Q: The target is bacterial thioredoxin: MMSTFIETEDTKFAENIKKDTGLALVLFKSEWCPSCKRLWPVAEKISNDYKNKVNFFWTDASKNLKIATEYGVLAIPTLILFKGGIEKARNIGYLTENDLRAFIDKNA

The starting binder is a nanobody, numbered sequentially along its chain: QVQLQESGGGLVQAGGSLRLSCAASGSSISGSAMGWYRQAPGKQREFVAISNSEKIDYAGSVKGRFTISRDNAKNTVYLQMNSLEPEDTAVYYCNVLFDGRFYWGQGTQVTVSA

This is the structural model for those sequences.
Amino acid sequence: MMSTFIETEDTKFAENIKKDTGLALVLFKSEWCPSCKRLWPVAEKISNDYKNKVNFFWTDASKNLKIATEYGVLAIPTLILFKGGIEKARNIGYLTENDLRAFIDKNA
Amino acid sequence: QVQLQESGGGLVQAGGSLRLSCAASGSSISGSAMGWYRQAPGKQREFVAISNSEKIDYAGSVKGRFTISRDNAKNTVYLQMNSLEPEDTAVYYCNVLFDGRFYWGQGTQVTVSA
Repeated sequence: MMSTFIETEDTKFAENIKKDTGLALVLFKSEWCPSCKRLWPVAEKISNDYKNKVNFFWTDASKNLKIATEYGVLAIPTLILFKGGIEKARNIGYLTENDLRAFIDKNA
Repeated sequence: QVQLQESGGGLVQAGGSLRLSCAASGSSISGSAMGWYRQAPGKQREFVAISNSEKIDYAGSVKGRFTISRDNAKNTVYLQMNSLEPEDTAVYYCNVLFDGRFYWGQGTQVTVSA
């Protein structure tokens, strides 16, 4: 099992993200998005490497409009890092493995 | 920039049909995912249907009654709505996912009377 990502959605976000006292990384994506498809295997690998440090979630931004609107997600893929339920950083667009690792390390 | 204009909304009796159109300008929609969404009074905007050149998906509440289609030559996407129910009353919006970014139309009102 390579991925530790958990799907979150409009009705589960508060329980999954806002109540978390640690680090959570949320990937906004859609199956309709080619660059999201390129990012996914990179994100899966990183999720395994960081499974003891960061909780990983994804959501379908084409269908979970409440969350996407609340956090101003106008483009995908978008990664948002939360600490204690508060947004700490975000990245818009594709990231390489090295850049995703740096994104997490810089903000963790 | 892509600009979207919905049309075809109106008042219809329950059991009736309407066809919505969404005309795009500024860029070709060929190859892009196009979607239909709706927002009933006092509710959040919700997913209805989405398609690209390869696949189509529908919200469970409309599957079998609504059909999304597209005409790339006219740069237009359609939503055929059959067997309409009062619960389908909403402002209907189209969008396009172009180069990773969502673009929205202004919406068209659909009202289904009992």

A: All structures and outcomes here are computed predictions, not laboratory measurements.

Q: What does I50P+S51A+K55P do to the binder's CDR2?

A: I50 and K55 rest against target W32, S51 grazes it, and K55 forms a salt bridge with target E31. The variant is expected to hurt badly. No reliable pose emerges. Prolines may distort the backbone and the salt bridge is no longer possible, but the causes cannot be separated.

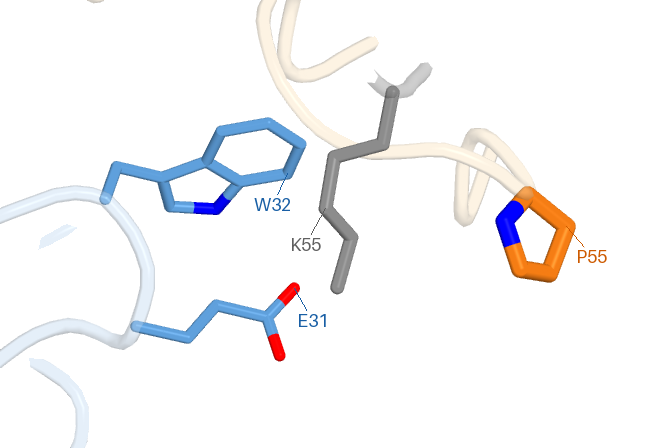
K55P by target E31 and W32, laid onto the earlier pose, with the old side chain gray, the new one orange and target residues blue. Only one of the repeated predictions is pictured each time, with dashes for its possible hydrogen bonds; the description keeps to bonds found in a majority of the models.

Q: How about K55L+D57E+R101S?

A: K55 meets target E31 and W32. D57 touches W32 and pairs with target K63, while lying near the like-charged E31. R101, in CDR3, brushes target L74 and A75. Together the replacements are expected to hurt greatly, leaving the binder's placement uncertain. Leucine's inability to pair with E31 is one possible cause.

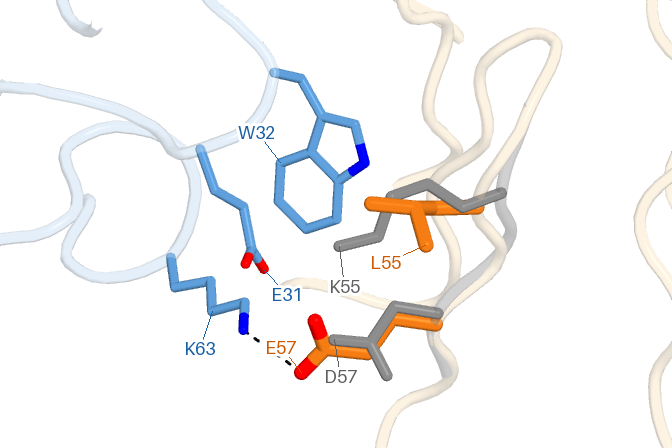
D57E and K55L with target E31, W32 and K63.

Q: And D57E alone?

A: Replacing this aspartate, which sits among target E31, W32 and K63, is expected to help, and the variant becomes the running best. Glutamate keeps the K63 salt bridge and remains near E31, though it loses the W32 contact in this model. Its extra reach may let it meet the lysine more comfortably.

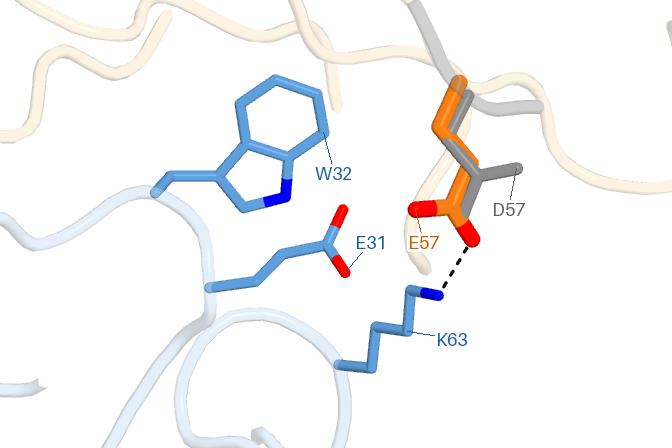
D57E with target E31, W32 and K63.

Q: What happens with G100S in CDR3?

A: G100 makes a backbone-to-backbone hydrogen bond with target I76. Serine is expected to help, so it joins E57 in the running best. The backbone bond survives, a hydrogen bond to target S35 appears, and binder W104 now lies against target L65. A small hydroxyl side chain probably takes up a polar partner that glycine leaves unused.

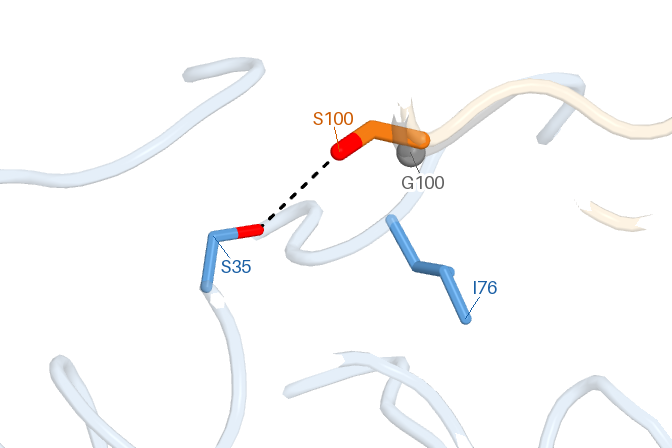
G100S with target S35 and I76.

Q: What about I50L+S51T+N52K?

A: Binder I50 and N52 lean on target W32, with S51 at its fringe. The combination is expected to hurt severely. L50 and K52 still touch W32, and K52 even hydrogen-bonds to its backbone, while T51 has no stable contact. These contacts do not explain the loss, and an added hydrogen bond evidently guarantees nothing.

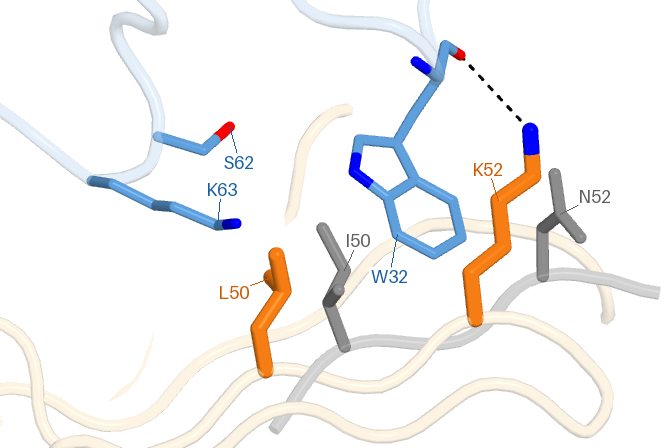
I50L and N52K with target W32, S62 and K63.

Q: Does S28D in CDR1 matter?

A: S28 has no lasting contact with the target. The replacement is expected to make little difference and is not kept. Aspartate also stays clear, so its charge presumably has nothing to act on.

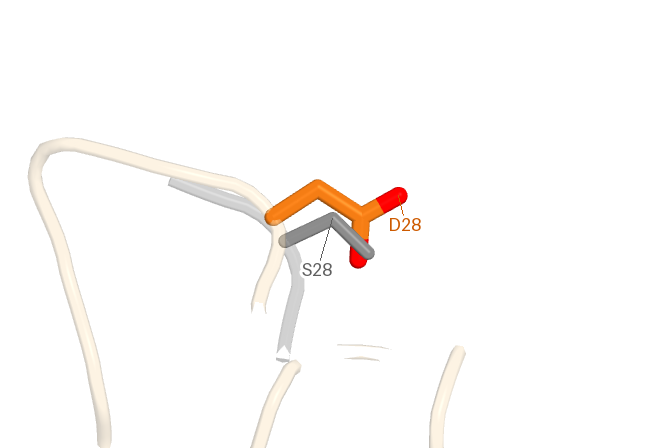
S28D, with no target residue close enough to draw.

Q: What does K55S do?

A: Binder K55 lies against target E31 and W32 and forms a salt bridge with E31. Serine is expected to hurt a great deal. It still touches W32, but the E31 contacts vanish, as does binder W104's contact with target L65. The lysine's length and charge both seem useful, and it may offset the repulsion between binder E57 and target E31.

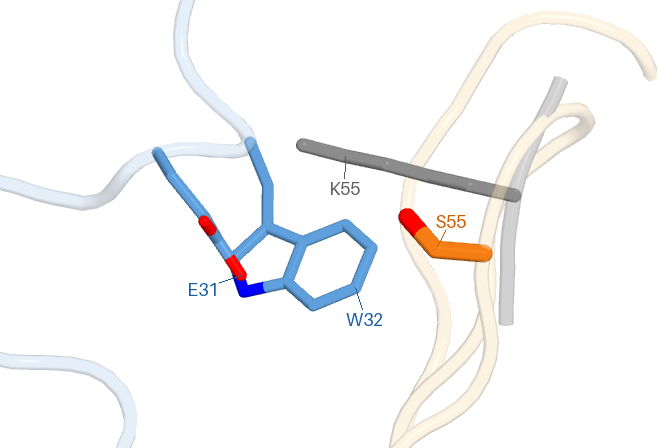
K55S with target E31 and W32.

Q: And L97K in CDR3?

A: L97 nestles against target W32, C33 and I76. A lysine here is expected to hurt badly, and the complex has no dependable pose. That patch is hydrophobic, so burying a charge against it probably costs too much in lost contact with water.

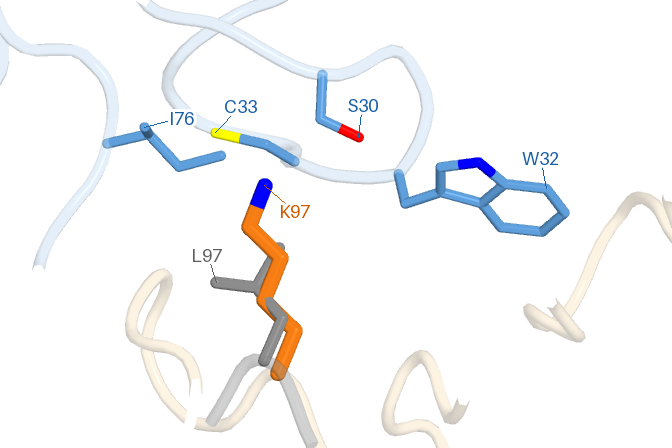
L97K laid onto the earlier pose, with target S30, W32, C33 and I76.

Q: How does K55S+I56T+S100D fare?

A: Binder K55 holds target E31 and W32, I56 skims W32, and S100 hydrogen-bonds to target S35 and the I76 backbone. This set is expected to hurt heavily. D100 retains both bonds, while S55 loses the salt bridge and, like T56, only grazes W32. K55S could account for the loss by itself, so little can be said about the other replacements.

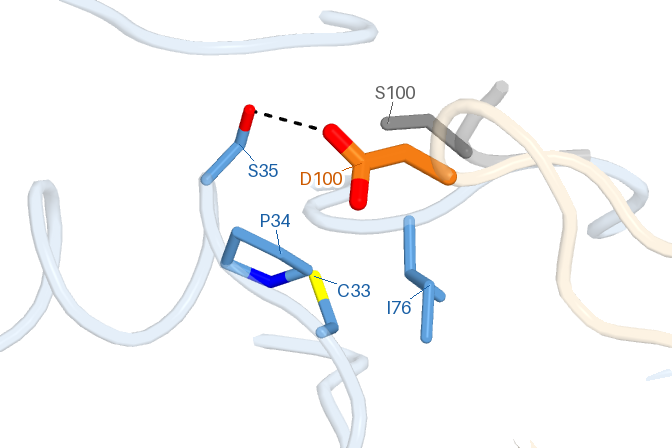
S100D with target C33, P34, S35 and I76.

Q: What about E57P+L97H+F102K?

A: E57 pairs with target K63 near E31 and, in the running best, touches W32. L97 covers target W32, C33 and I76. F102 rests on target A61 and I76, with a backbone hydrogen bond to L74. The variant is expected to hurt greatly. No convincing pose remains, plausibly because it removes a salt bridge while making hydrophobic positions polar.

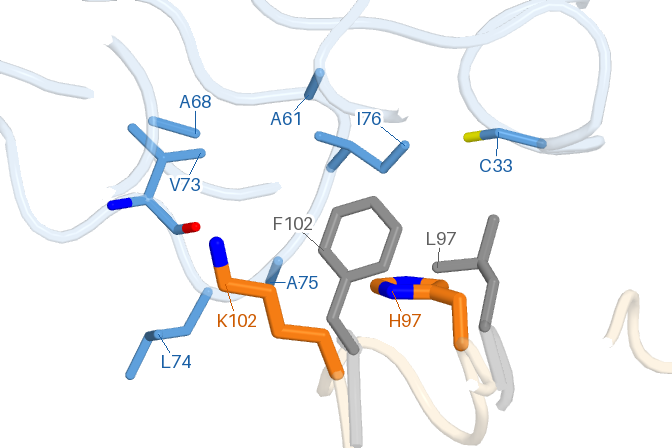
F102K and L97H laid onto the earlier pose, with target residues including C33, A61, L74 and I76.

Q: What does F102M do?

A: The binder's phenylalanine meets target A61 and I76 and bonds to the L74 backbone. Methionine is expected to neither help nor hurt, so F102 stays. The backbone bond persists, but the side chain now touches target L65, A68, T69 and L74. A flexible hydrophobic residue seems acceptable, although the pose differs, so methionine is not simply filling the ring's place.

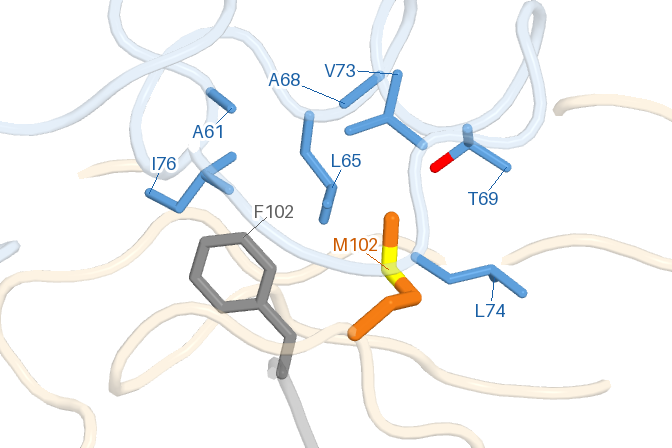
F102M with target residues including L65, A68, T69 and L74.

Q: And S51N+L97R+F102P?

A: S51 is at the edge of target W32, L97 sits on W32, C33 and I76, and F102 contacts target A61, I76 and the L74 backbone. These replacements are expected to hurt severely, with no trustworthy pose. Arginine brings charge to the hydrophobic patch, and proline lacks a backbone NH for hydrogen bonding. Either could be responsible.

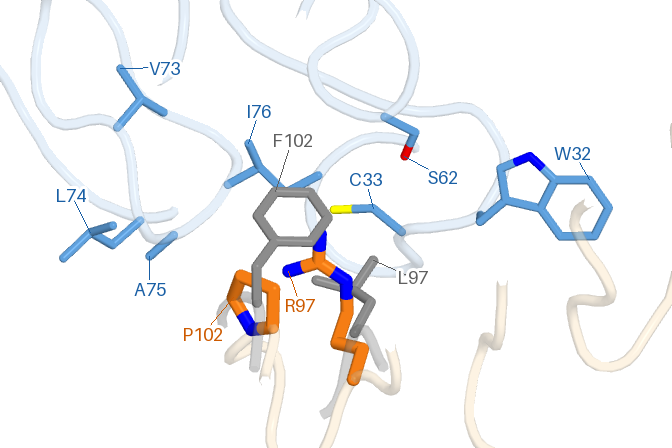
L97R and F102P laid onto the earlier pose, with target residues including W32, C33, L74 and I76.

Q: What about I50L by itself?

A: Binder I50 presses against target W32. Leucine is expected to hurt, though less than I50L+S51T+N52K. It touches the same tryptophan, so the contacts give no clear reason. Isoleucine branches closer to the backbone, which may suit the ring or the binder's own strand better.

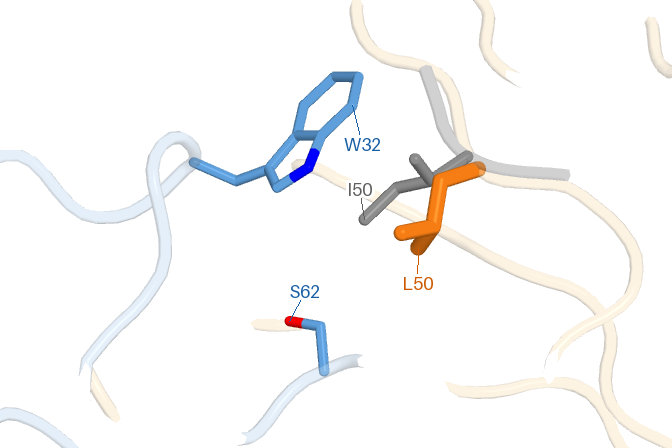
I50L with target W32 and S62.

Q: And the same replacement at another position, I56L?

A: I56 makes only glancing contact with target W32. The variant is expected to leave things about level and is not carried forward. Leucine is just as peripheral, which may be why its shape matters less here than at binder position 50.

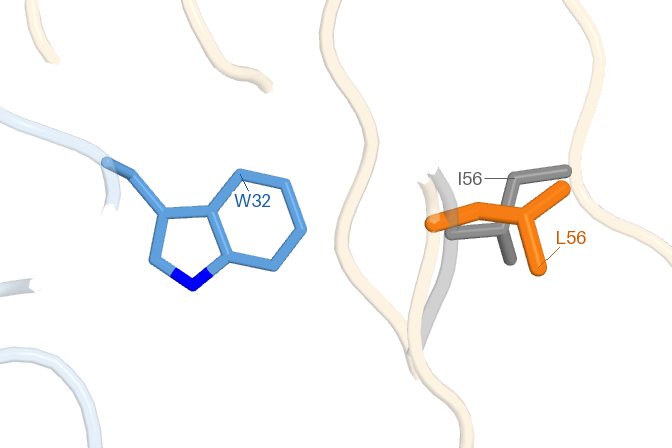
I56L with target W32.

Q: What comes of S51K+L97V+F102M?

A: S51 brushes target W32, L97 spans W32, C33 and I76, and F102 meets target A61, I76 and L74. Combined, the replacements are expected to hurt badly. K51 remains marginal, M102 touches L74 and I76 and keeps its backbone bond, and V97 reaches only I76. Binder K55 also ends up near the like-charged target K37. The lost packing at position 97 is a likely contributor.

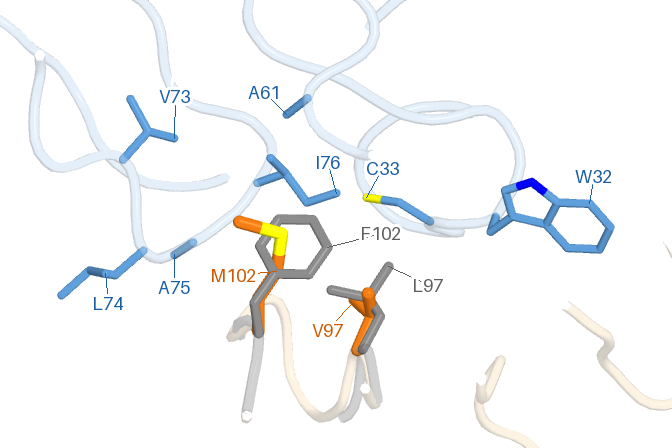
F102M and L97V with target residues including W32, C33, L74 and I76.

Q: What does L97V do alone?

A: Leucine links target W32 and C33 with I76. Even by itself, valine is expected to hurt greatly. It keeps only I76, and new contacts from binder S100 to the I76 backbone and F102 to target L74 do not compensate. Being hydrophobic is apparently not enough, since the side chain must also reach across the patch.

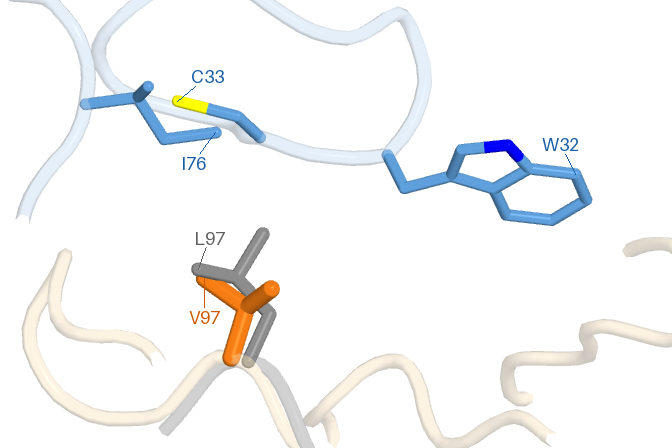
L97V with target W32, C33 and I76.

Q: How about S28D+M34A+I56T?

A: Binder S28 and M34, both in CDR1, make no sustained target contact, and I56 just skims target W32. The variant is expected to help and becomes the running best, with all three replacements kept. D28 and A34 stay off the target and T56 remains peripheral, so contacts do not explain the gain. S28D alone changes little. The others might adjust how the loops sit, but neither is tested alone.

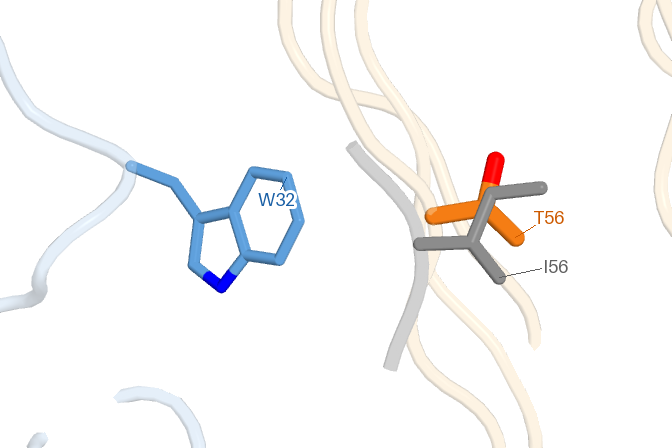
I56T with target W32.

Q: What about N52M+L97D+F102T?

A: N52 lies on target W32, L97 on W32, C33 and I76, and F102 on target A61 and I76, with its backbone bonded to L74. The changes are expected to hurt heavily, and the binder cannot be placed with confidence. Aspartate and threonine probably cover this hydrophobic surface poorly, though their effects cannot be separated from that of N52M.

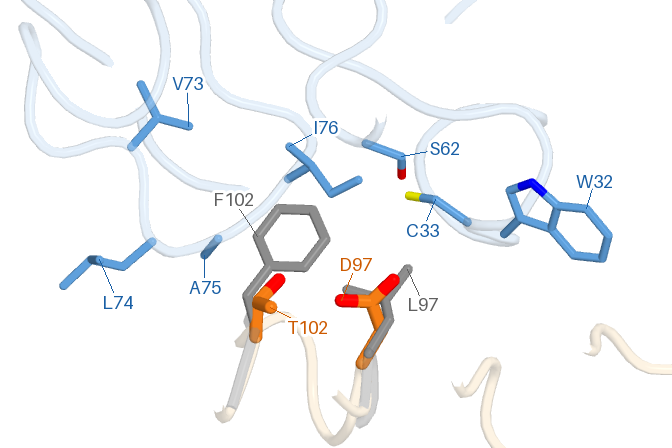
F102T and L97D laid onto the earlier pose, with target residues including W32, C33, L74 and I76.

Q: And A33V+K55R+L97V?

A: Binder A33 and K55 touch target W32, and K55 pairs with target E31, now with target K37 nearby. L97 meets target W32, C33 and I76. This variant is expected to hurt severely and gives no settled pose. L97V is already damaging alone. Valine at 33 might add crowding, and whether arginine could serve at 55 remains open.

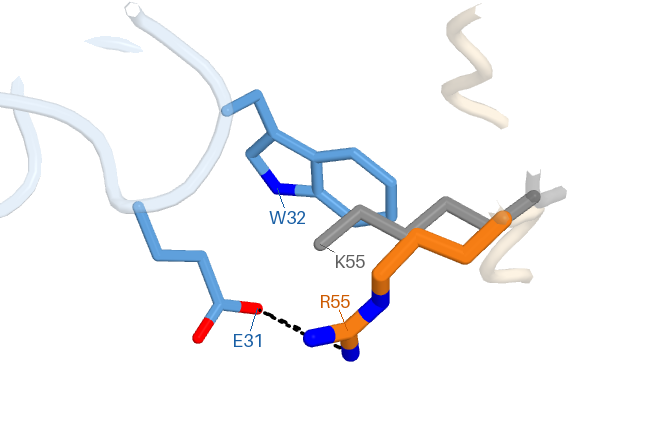
K55R with target E31 and W32.

Q: Which design comes out best overall?

A: The one carrying S28D+M34A+I56T+D57E+G100S. It is predicted to be far better than the start, with a confidently modelled interface.

Its sequence is: QVQLQESGGGLVQAGGSLRLSCAASGSDISGSAAGWYRQAPGKQREFVAISNSEKTEYAGSVKGRFTISRDNAKNTVYLQMNSLEPEDTAVYYCNVLFDSRFYWGQGTQVTVSA

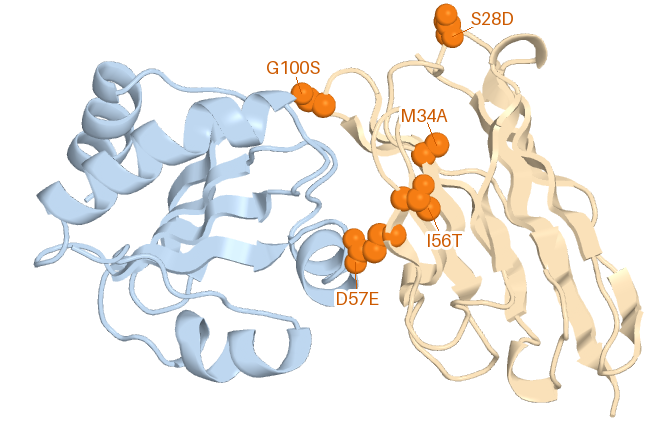
The whole final complex, with the target pale blue, the binder pale orange and side chains that differ from the start as orange spheres.

Q: What does this target want from a binder?

A: The predictions favor a close fit around target W32, supplied by binder A33, I50, N52, K55, E57 and L97. Position 97 needs a hydrophobic side chain long enough to span target W32, C33 and I76, and position 50 prefers isoleucine to leucine. Beside that patch, the favored charges are lysine at 55 for target E31 and glutamate at 57 for target K63.

In CDR3, the models favor serine at 100 to meet target S35, and a large hydrophobic residue at 102, with backbone hydrogen bonds from these positions to target I76 and L74. Binder R101 rests on target A75. Framework residues Y37, Q44, R45, F47 and W104 cover target S62, K63, L65 and K66, though no variant replaces them. Binder positions 28 and 56 appear more tolerant.

The predictions argue against shortening or charging position 97, giving up the salt bridge at 55, and mistaking a similar side chain for an equivalent one next to W32. Prolines at the interface and polar residues at 102 also look risky, although that evidence comes only from combined replacements.